User: The target is the CRISPR-associated endoribonuclease Cas2 from Verrucomicrobiae: MLYLITYDVPSTKAGDRRRARLAKHLEGLALRVQFSVFEMEAPPERLPGILANLEPLLDAKEDSLRIYPLCGACAGRAIHLGRKALYEHGPLLWW

The starting binder is a nanobody, numbered sequentially along its chain: QVQLQESGGGLVQAGGSLRLSCAASGRGFRIYAMGWFRQAPGKEREFVTAIDWFDGSTNYADSVKGRFTISRDNAKNTAYLQMNSLKPEDTAVYYCAGVVTSEDRGGELYLYWGQGTQVTVSS

Computed backbone of the complex, before any changes:
Amino acid sequence: MLYLITYDVPSTKAGDRRRARLAKHLEGLALRVQFSVFEMEAPPERLPGILANLEPLLDAKEDSLRIYPLCGACAGRAIHLGRKALYEHGPLLWW
Amino acid sequence: QVQLQESGGGLVQAGGSLRLSCAASGRGFRIYAMGWFRQAPGKEREFVTAIDWFDGSTNYADSVKGRFTISRDNAKNTAYLQMNSLKPEDTAVYYCAGVVTSEDRGGELYLYWGQGTQVTVSS
Repeated sequence: MLYLITYDVPSTKAGDRRRARLAKHLEGLALRVQFSVFEMEAPPERLPGILANLEPLLDAKEDSLRIYPLCGACAGRAIHLGRKALYEHGPLLWW
Repeated sequence: QVQLQESGGGLVQAGGSLRLSCAASGRGFRIYAMGWFRQAPGKEREFVTAIDWFDGSTNYADSVKGRFTISRDNAKNTAYLQMNSLKPEDTAVYYCAGVVTSEDRGGELYLYWGQGTQVTVSS
């Protein structure tokens, strides 16, 4: 199943370190499609472990991370305007 | 909001069995996955097992493969952990974890935790 991961971390010294660590962790799990947006292919039974590993990387008071499940048909209908994605990846980034 | 309620913990002799349950309750939610973590005294919480809510596919930590079996009852929003051939090193607080959406959040996935249930395996 495909997931869209997006996050918002404050631009502070501590926030910059957390954001860098979070992005590095996510690059090992997912395809980076924008600076704070990743697409992850994972089976649902891996999610509890994946999320438990993400939680300590976040400040519960200052940071926000959101994960949206994408159905297969919906993923293929993504609309892309402007510059193409930072990385080549599957059919979600057509044209 | 969504609440997870564990049950079935207790004291058992080595080689014995226990069955844990975790029921999800609340309003307007969908379960994507459920599983268990455990935490022994002085140790970090560790992954035990999880199940895909849709097709029942499972993931097990190496330390429990062949001894523990996770299952689910979609109609009851409940996951079960059958723990067989228990060892003293299985002694821990077992936490249910659920990856769930809520109608209040526009379809975002959240990780919810149960309160924990003690499993003690005597030698």

Where does it sit?

Model: On a helical stretch of the target from P44 to E55, and on strand residues M1, Y3 and R66 to P69. All structures and outcomes here are a model's predictions, unverified by measurement.

User: Each step mutates the running best. The binder's F54, in CDR2, rests on the target's M1. Is F54W harmful or helpful?

Model: Harmful, by prediction. No reliable pose emerges; tryptophan may be too bulky here.

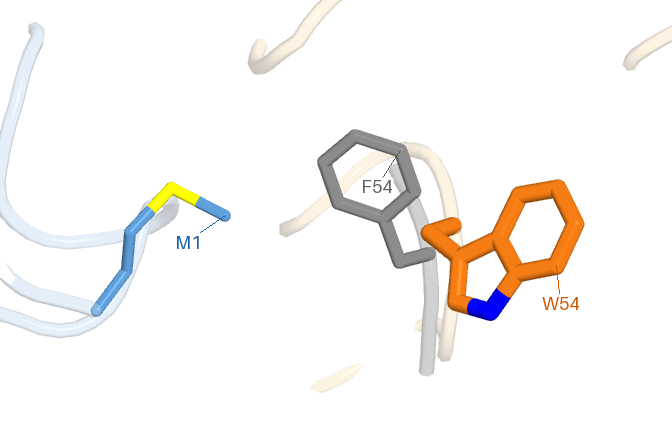
F54W beside the target's M1, with the old side chain gray, the new one orange and target residues blue. Here and below, any dashes link polar atoms that lie close in one sampled model; the text goes by what most predictions agree on, which may be fewer bonds.

User: In CDR3, E108 forms a salt bridge with the target's R66 and a hydrogen bond to Y68, while L111 touches L51 and A52. True or false: E108Y with L111F would cost some binding.

Model: True, much predicted binding is lost. The placement becomes uncertain, and neither mutation can be blamed individually.

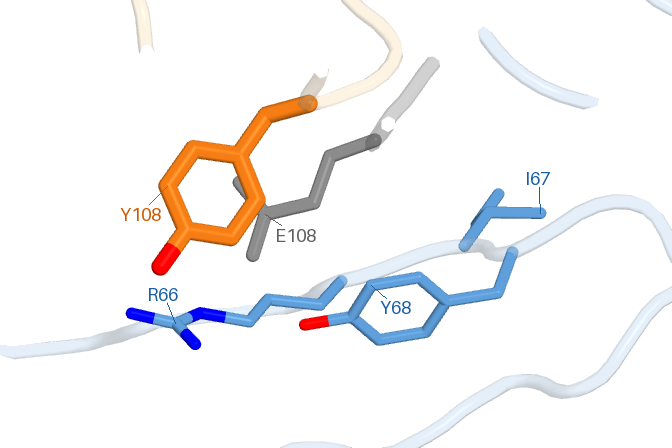
E108Y with the target's R66, I67 and Y68.

User: A33, in CDR1, sits against the target's P44 and P48. Does A33G weaken or strengthen the association?

Model: It is predicted to weaken it greatly, leaving no dependable pose. The methyl group probably fills space against the prolines, and glycine may also loosen the loop.

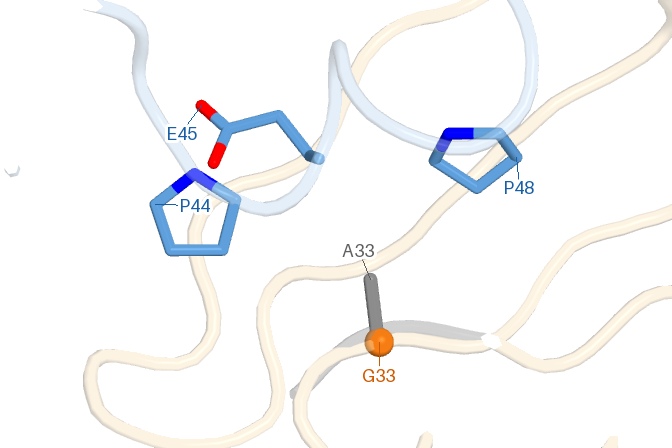
A33G with the target's P44, E45 and P48.

User: V99, in CDR3, contacts the target's L47, P48 and L51. Is V99L predicted to improve on the running best?

Model: No, it is a large step backward, with no trustworthy placement. Leucine is also hydrophobic, so its longer reach is the likely problem.

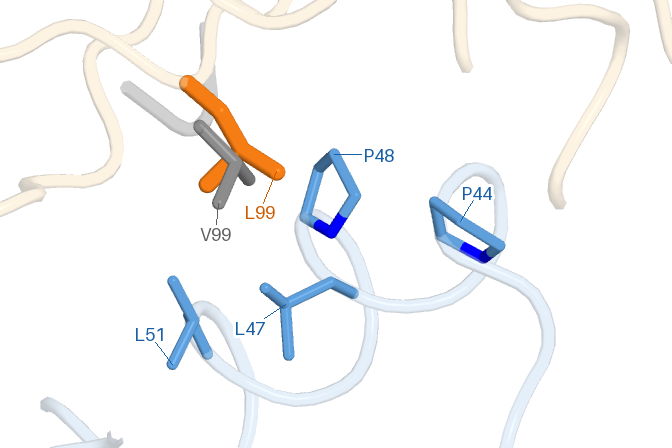
V99L with the target's P44, L47, P48 and L51.

User: L109, in CDR3, lies against the target's Y3, I67 and P69, and hydrogen-bonds to I67 backbone to backbone. I need a binder at least as good as the running best. Does L109V clear that bar?

Model: No, it is predicted to fall far short, and the pose is unresolved. Valine keeps the backbone groups but is probably too short to fill this hydrophobic patch.

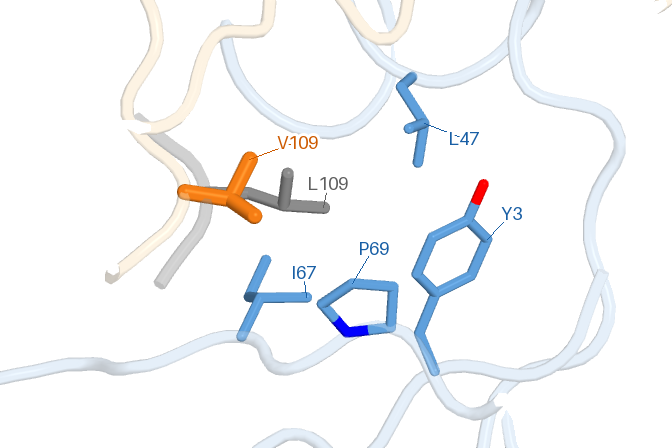
L109V with the target's Y3, L47, I67 and P69.

User: S57, in CDR2, only grazes the target's E45. Is S57G harmful or helpful?

Model: Helpful, the model suggests, so it joins the running best. G57 also just brushes E45, so contacts don't explain the gain. Glycine may suit the loop's turn.

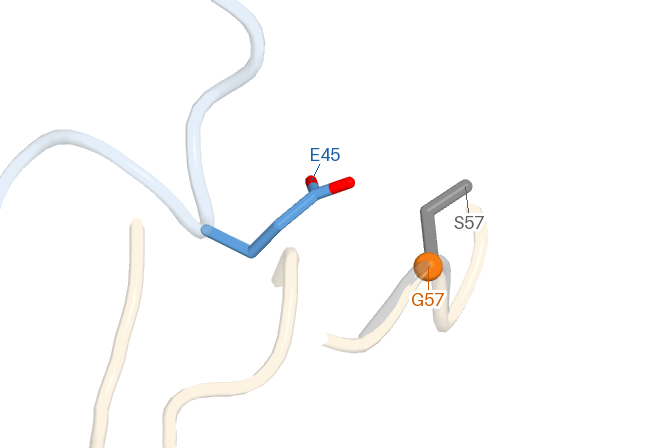
S57G with the target's E45.

User: Back to E108 and its polar bonds with the target's R66 and Y68. True or false: E108F would cost some binding.

Model: True, the predicted loss is large, with no reliable pose. Phenylalanine can form neither the salt bridge nor the hydrogen bond, which this version of the binder may need.

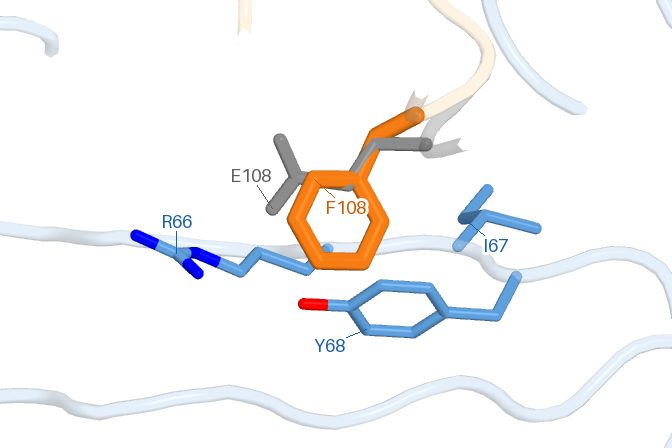
E108F with the target's R66, I67 and Y68.

User: I51, in CDR2, has only marginal contact with the target's E45. Does I51M weaken or strengthen the association?

Model: It weakens it sharply in the prediction. M51 remains marginal, but the binder's A33 loses P44, A50 loses E45 and F54 loses M1, while Y32 gains P44. Isoleucine probably braces the loops from within.

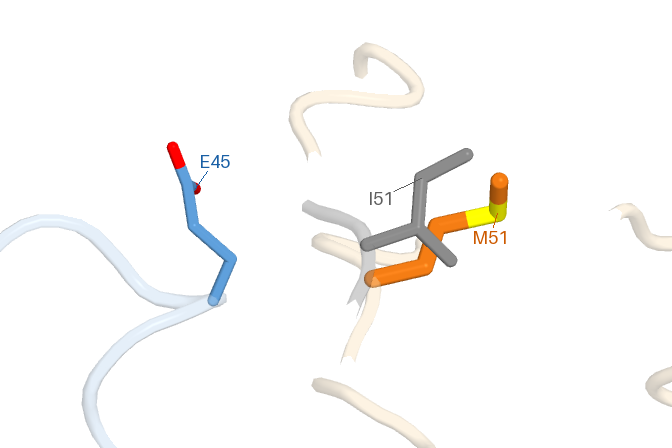
I51M with the target's E45.

User: D52, in CDR2, presses against the target's P44 and the likewise negative E45. Is D52S a predicted improvement?

Model: Yes, and it is carried forward. Serine retains both contacts while presumably relieving the repulsion from E45.

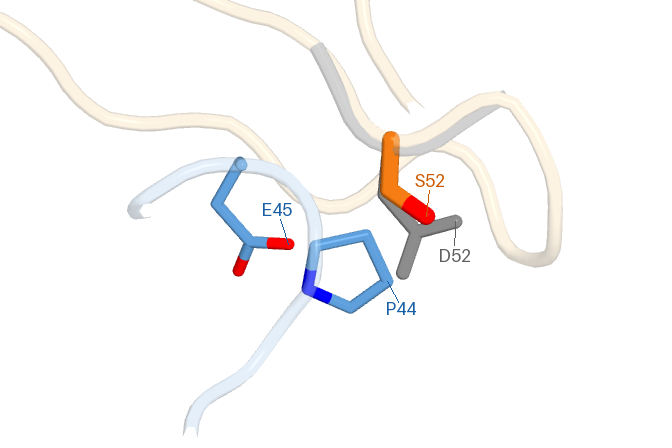
D52S with the target's P44 and E45.

User: E108 still bonds with the target's R66 and Y68, and Y110, also in CDR3, skims L51. Does E108F with Y110T at least match the running best?

Model: Yes, it is predicted to surpass it, and both mutations stay. F108 lies against R66 and Y68 without the polar bonds, T110 still skims L51, and the binder's L111 loses a contact with E55. Since E108F alone fares badly earlier, context evidently matters, but the difference could come from Y110T, the newly adopted D52S, or both.

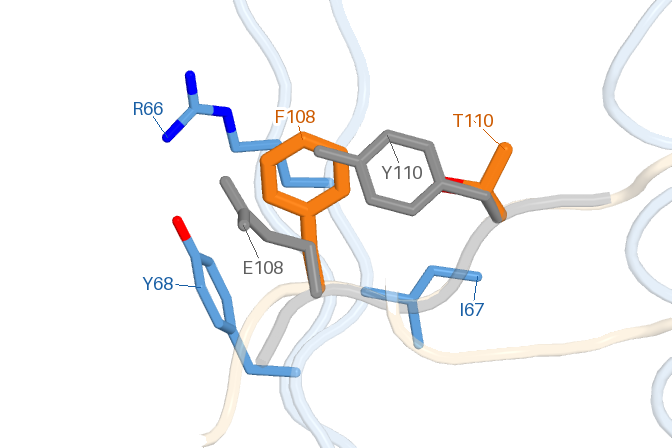
E108F and Y110T, with the target's R66, I67 and Y68.

User: S52 now touches the target's P44 and E45. Is S52G harmful or helpful?

Model: Neither, as modelled, so serine stays. Glycine hardly reaches either residue; elsewhere, the binder's L109 gains L47 and Y32 loses Y3. Shedding aspartate's charge seems to matter more than serine's contacts.

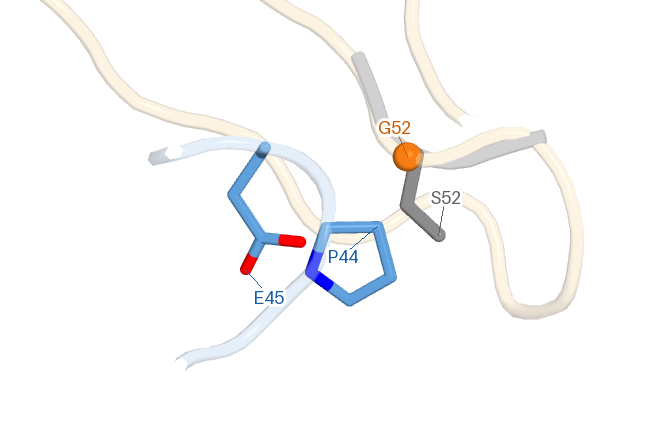
S52G with the target's P44 and E45.

User: R105, in CDR3, has no lasting target contact, and L111 touches the target's L51 and A52. True or false: R105E with L111F would cost some binding.

Model: False; predicted binding is about the same, and the running best stands. E105 makes no stable contact either. F111 adds P48 and E55, while the binder's Y32 loses Y3. The broader contact brings no net benefit in this pairing.

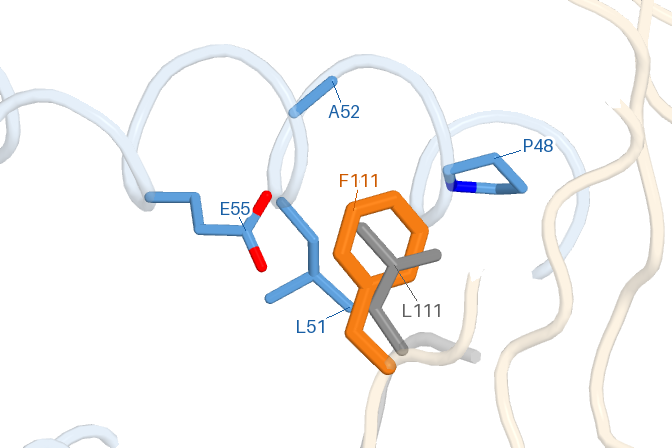
L111F with the target's P48, L51, A52 and E55.

User: N59, in CDR2, rests on the target's E45. Does N59Y weaken or strengthen the association?

Model: It weakens the modelled association considerably. Y59 reaches both E45 and R46, but the binder's F54 loses M1, and Y32 trades M1 and P69 for P44 and a hydrogen bond to Y3. The large ring may push the binder out of position.

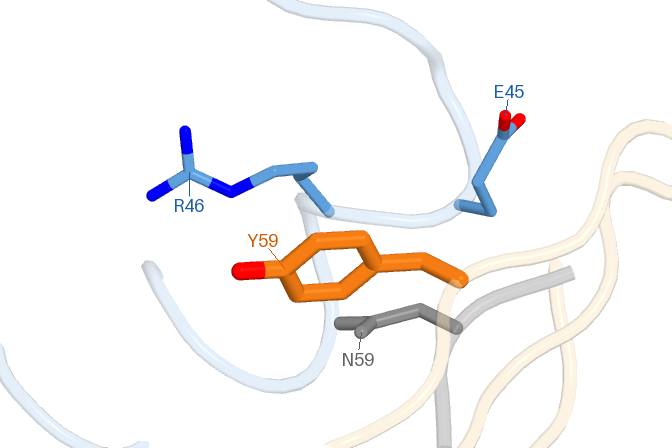
N59Y with the target's E45 and R46.

User: D55, in CDR2, sits near the target's similarly charged E45, and L111 lies on L51 and A52. Is D55Y with L111R a predicted improvement?

Model: No, it is a major setback, without a credible pose. Arginine may suit that nonpolar surface poorly, but either mutation could be responsible.

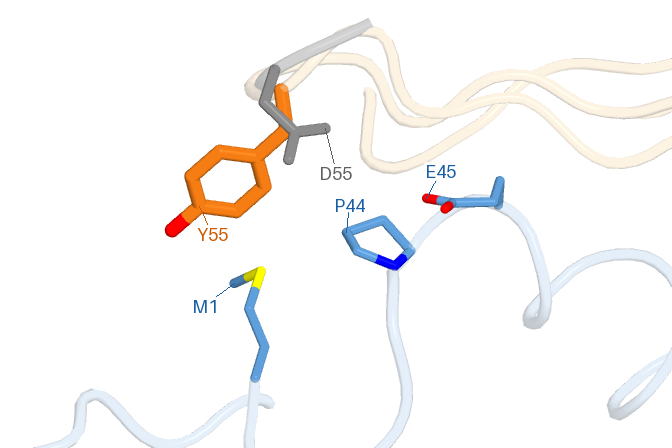
D55Y with the target's M1, P44 and E45.

User: F54 now covers the target's M1 and P44. Does F54R hold level with the running best or better?

Model: No, it is expected to fall well short. R54 finds no lasting contact, and the binder's A50 loses E45. Y32 again swaps M1 and P69 for P44 and a hydrogen bond to Y3. Together with the tryptophan result, this suggests a need for a nonpolar group of phenylalanine's size.

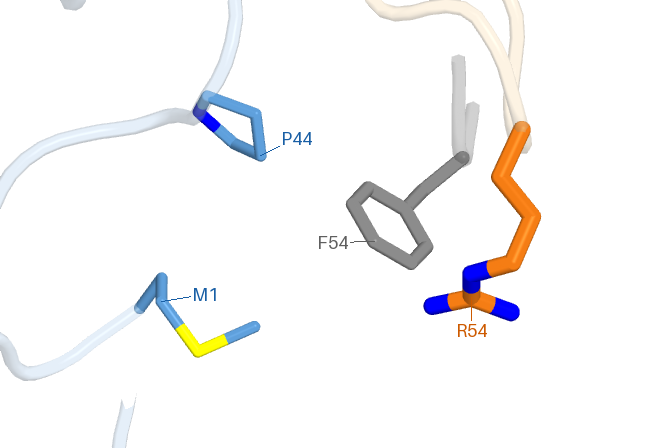
F54R with the target's M1 and P44.

User: Y32, in CDR1, contacts the target's M1, Y3, L47 and P69, and F108 contacts R66 and Y68. Is Y32F with F108V harmful or helpful?

Model: Neither, by prediction, and the running best is unchanged. Both new residues keep the same partners. The hydroxyl at 32 and the ring at 108 appear dispensable, at least together.

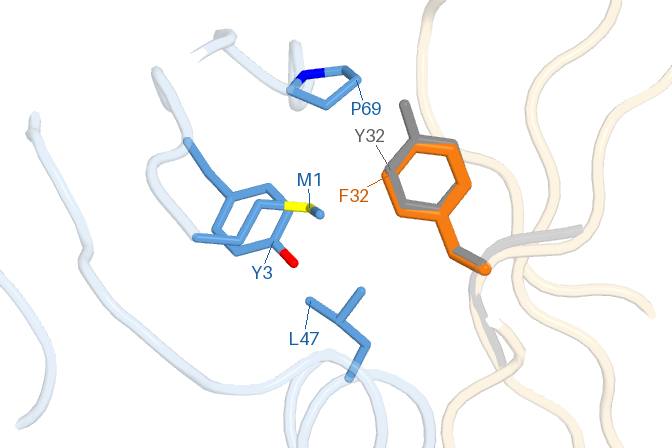
Y32F with the target's M1, Y3, L47 and P69.

User: Take Y32 again, on that same patch. True or false: Y32E would cost some binding.

Model: True, predicted binding drops steeply. E32 only brushes the target's Y3, P44 and L47, and the binder's F54 loses M1 and P44. A charged side chain probably cannot replace a ring on this hydrophobic surface.

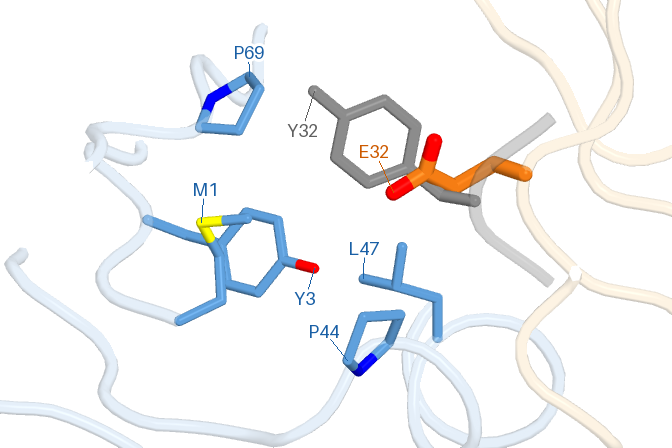
Y32E with the target's M1, Y3, P44, L47 and P69.

User: L111 still touches the target's L51 and A52. Does L111Y weaken or strengthen the association?

Model: It is predicted to weaken it greatly, with no convincing pose. Phenylalanine is tolerated here alongside R105E, so tyrosine's hydroxyl may be what fits poorly, though the comparison is indirect.

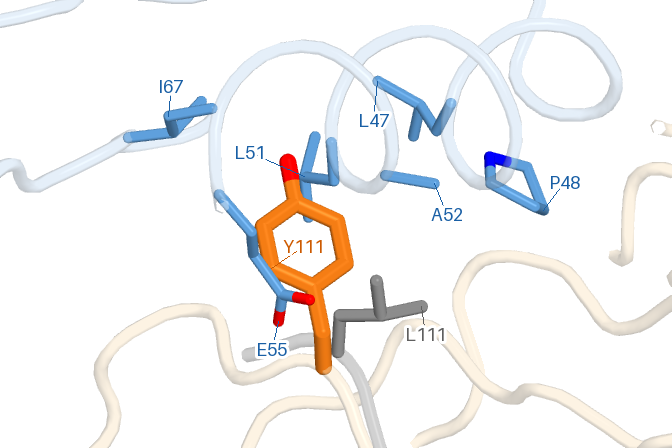
L111Y with the target's L47, P48, L51, A52, E55 and I67.

User: Which design is best overall?

Model: The one carrying D52S, S57G, E108F and Y110T. It is predicted to be far better than the start, with a confidently modelled interface.

Its sequence is: QVQLQESGGGLVQAGGSLRLSCAASGRGFRIYAMGWFRQAPGKEREFVTAISWFDGGTNYADSVKGRFTISRDNAKNTAYLQMNSLKPEDTAVYYCAGVVTSEDRGGFLTLYWGQGTQVTVSS

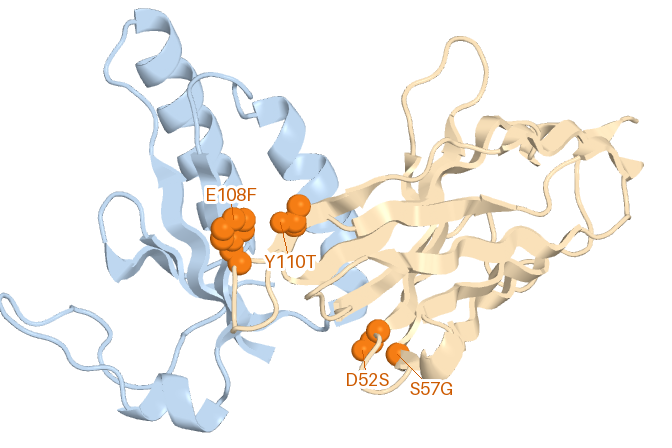
The final complex, with the target pale blue, the binder pale orange and side chains that differ from the start as orange spheres.

User: What does this target want from a binder?

Model: The predictions favor closely fitted nonpolar side chains. Against the target's helix, that means the binder's small A33 at P48, compact V99 at L47, P48 and L51, and L111 at L51 and A52. Framework residues F37 and W113 also contact the helix, though their importance is untested.

Toward the strands, they favor tyrosine or phenylalanine at binder position 32, F54 over the target's M1, and L109 with its backbone bond to I67. Position 108 can do without its salt bridge to R66 in a design that also has S52 and T110. Near the target's E45, they favor a small, uncharged residue at binder position 52, glycine at 57 and the original I51.

They disfavor charge at binder positions 32, 52 and 54, trimming A33 or L109, enlarging F54, N59 or V99, and tyrosine at 111.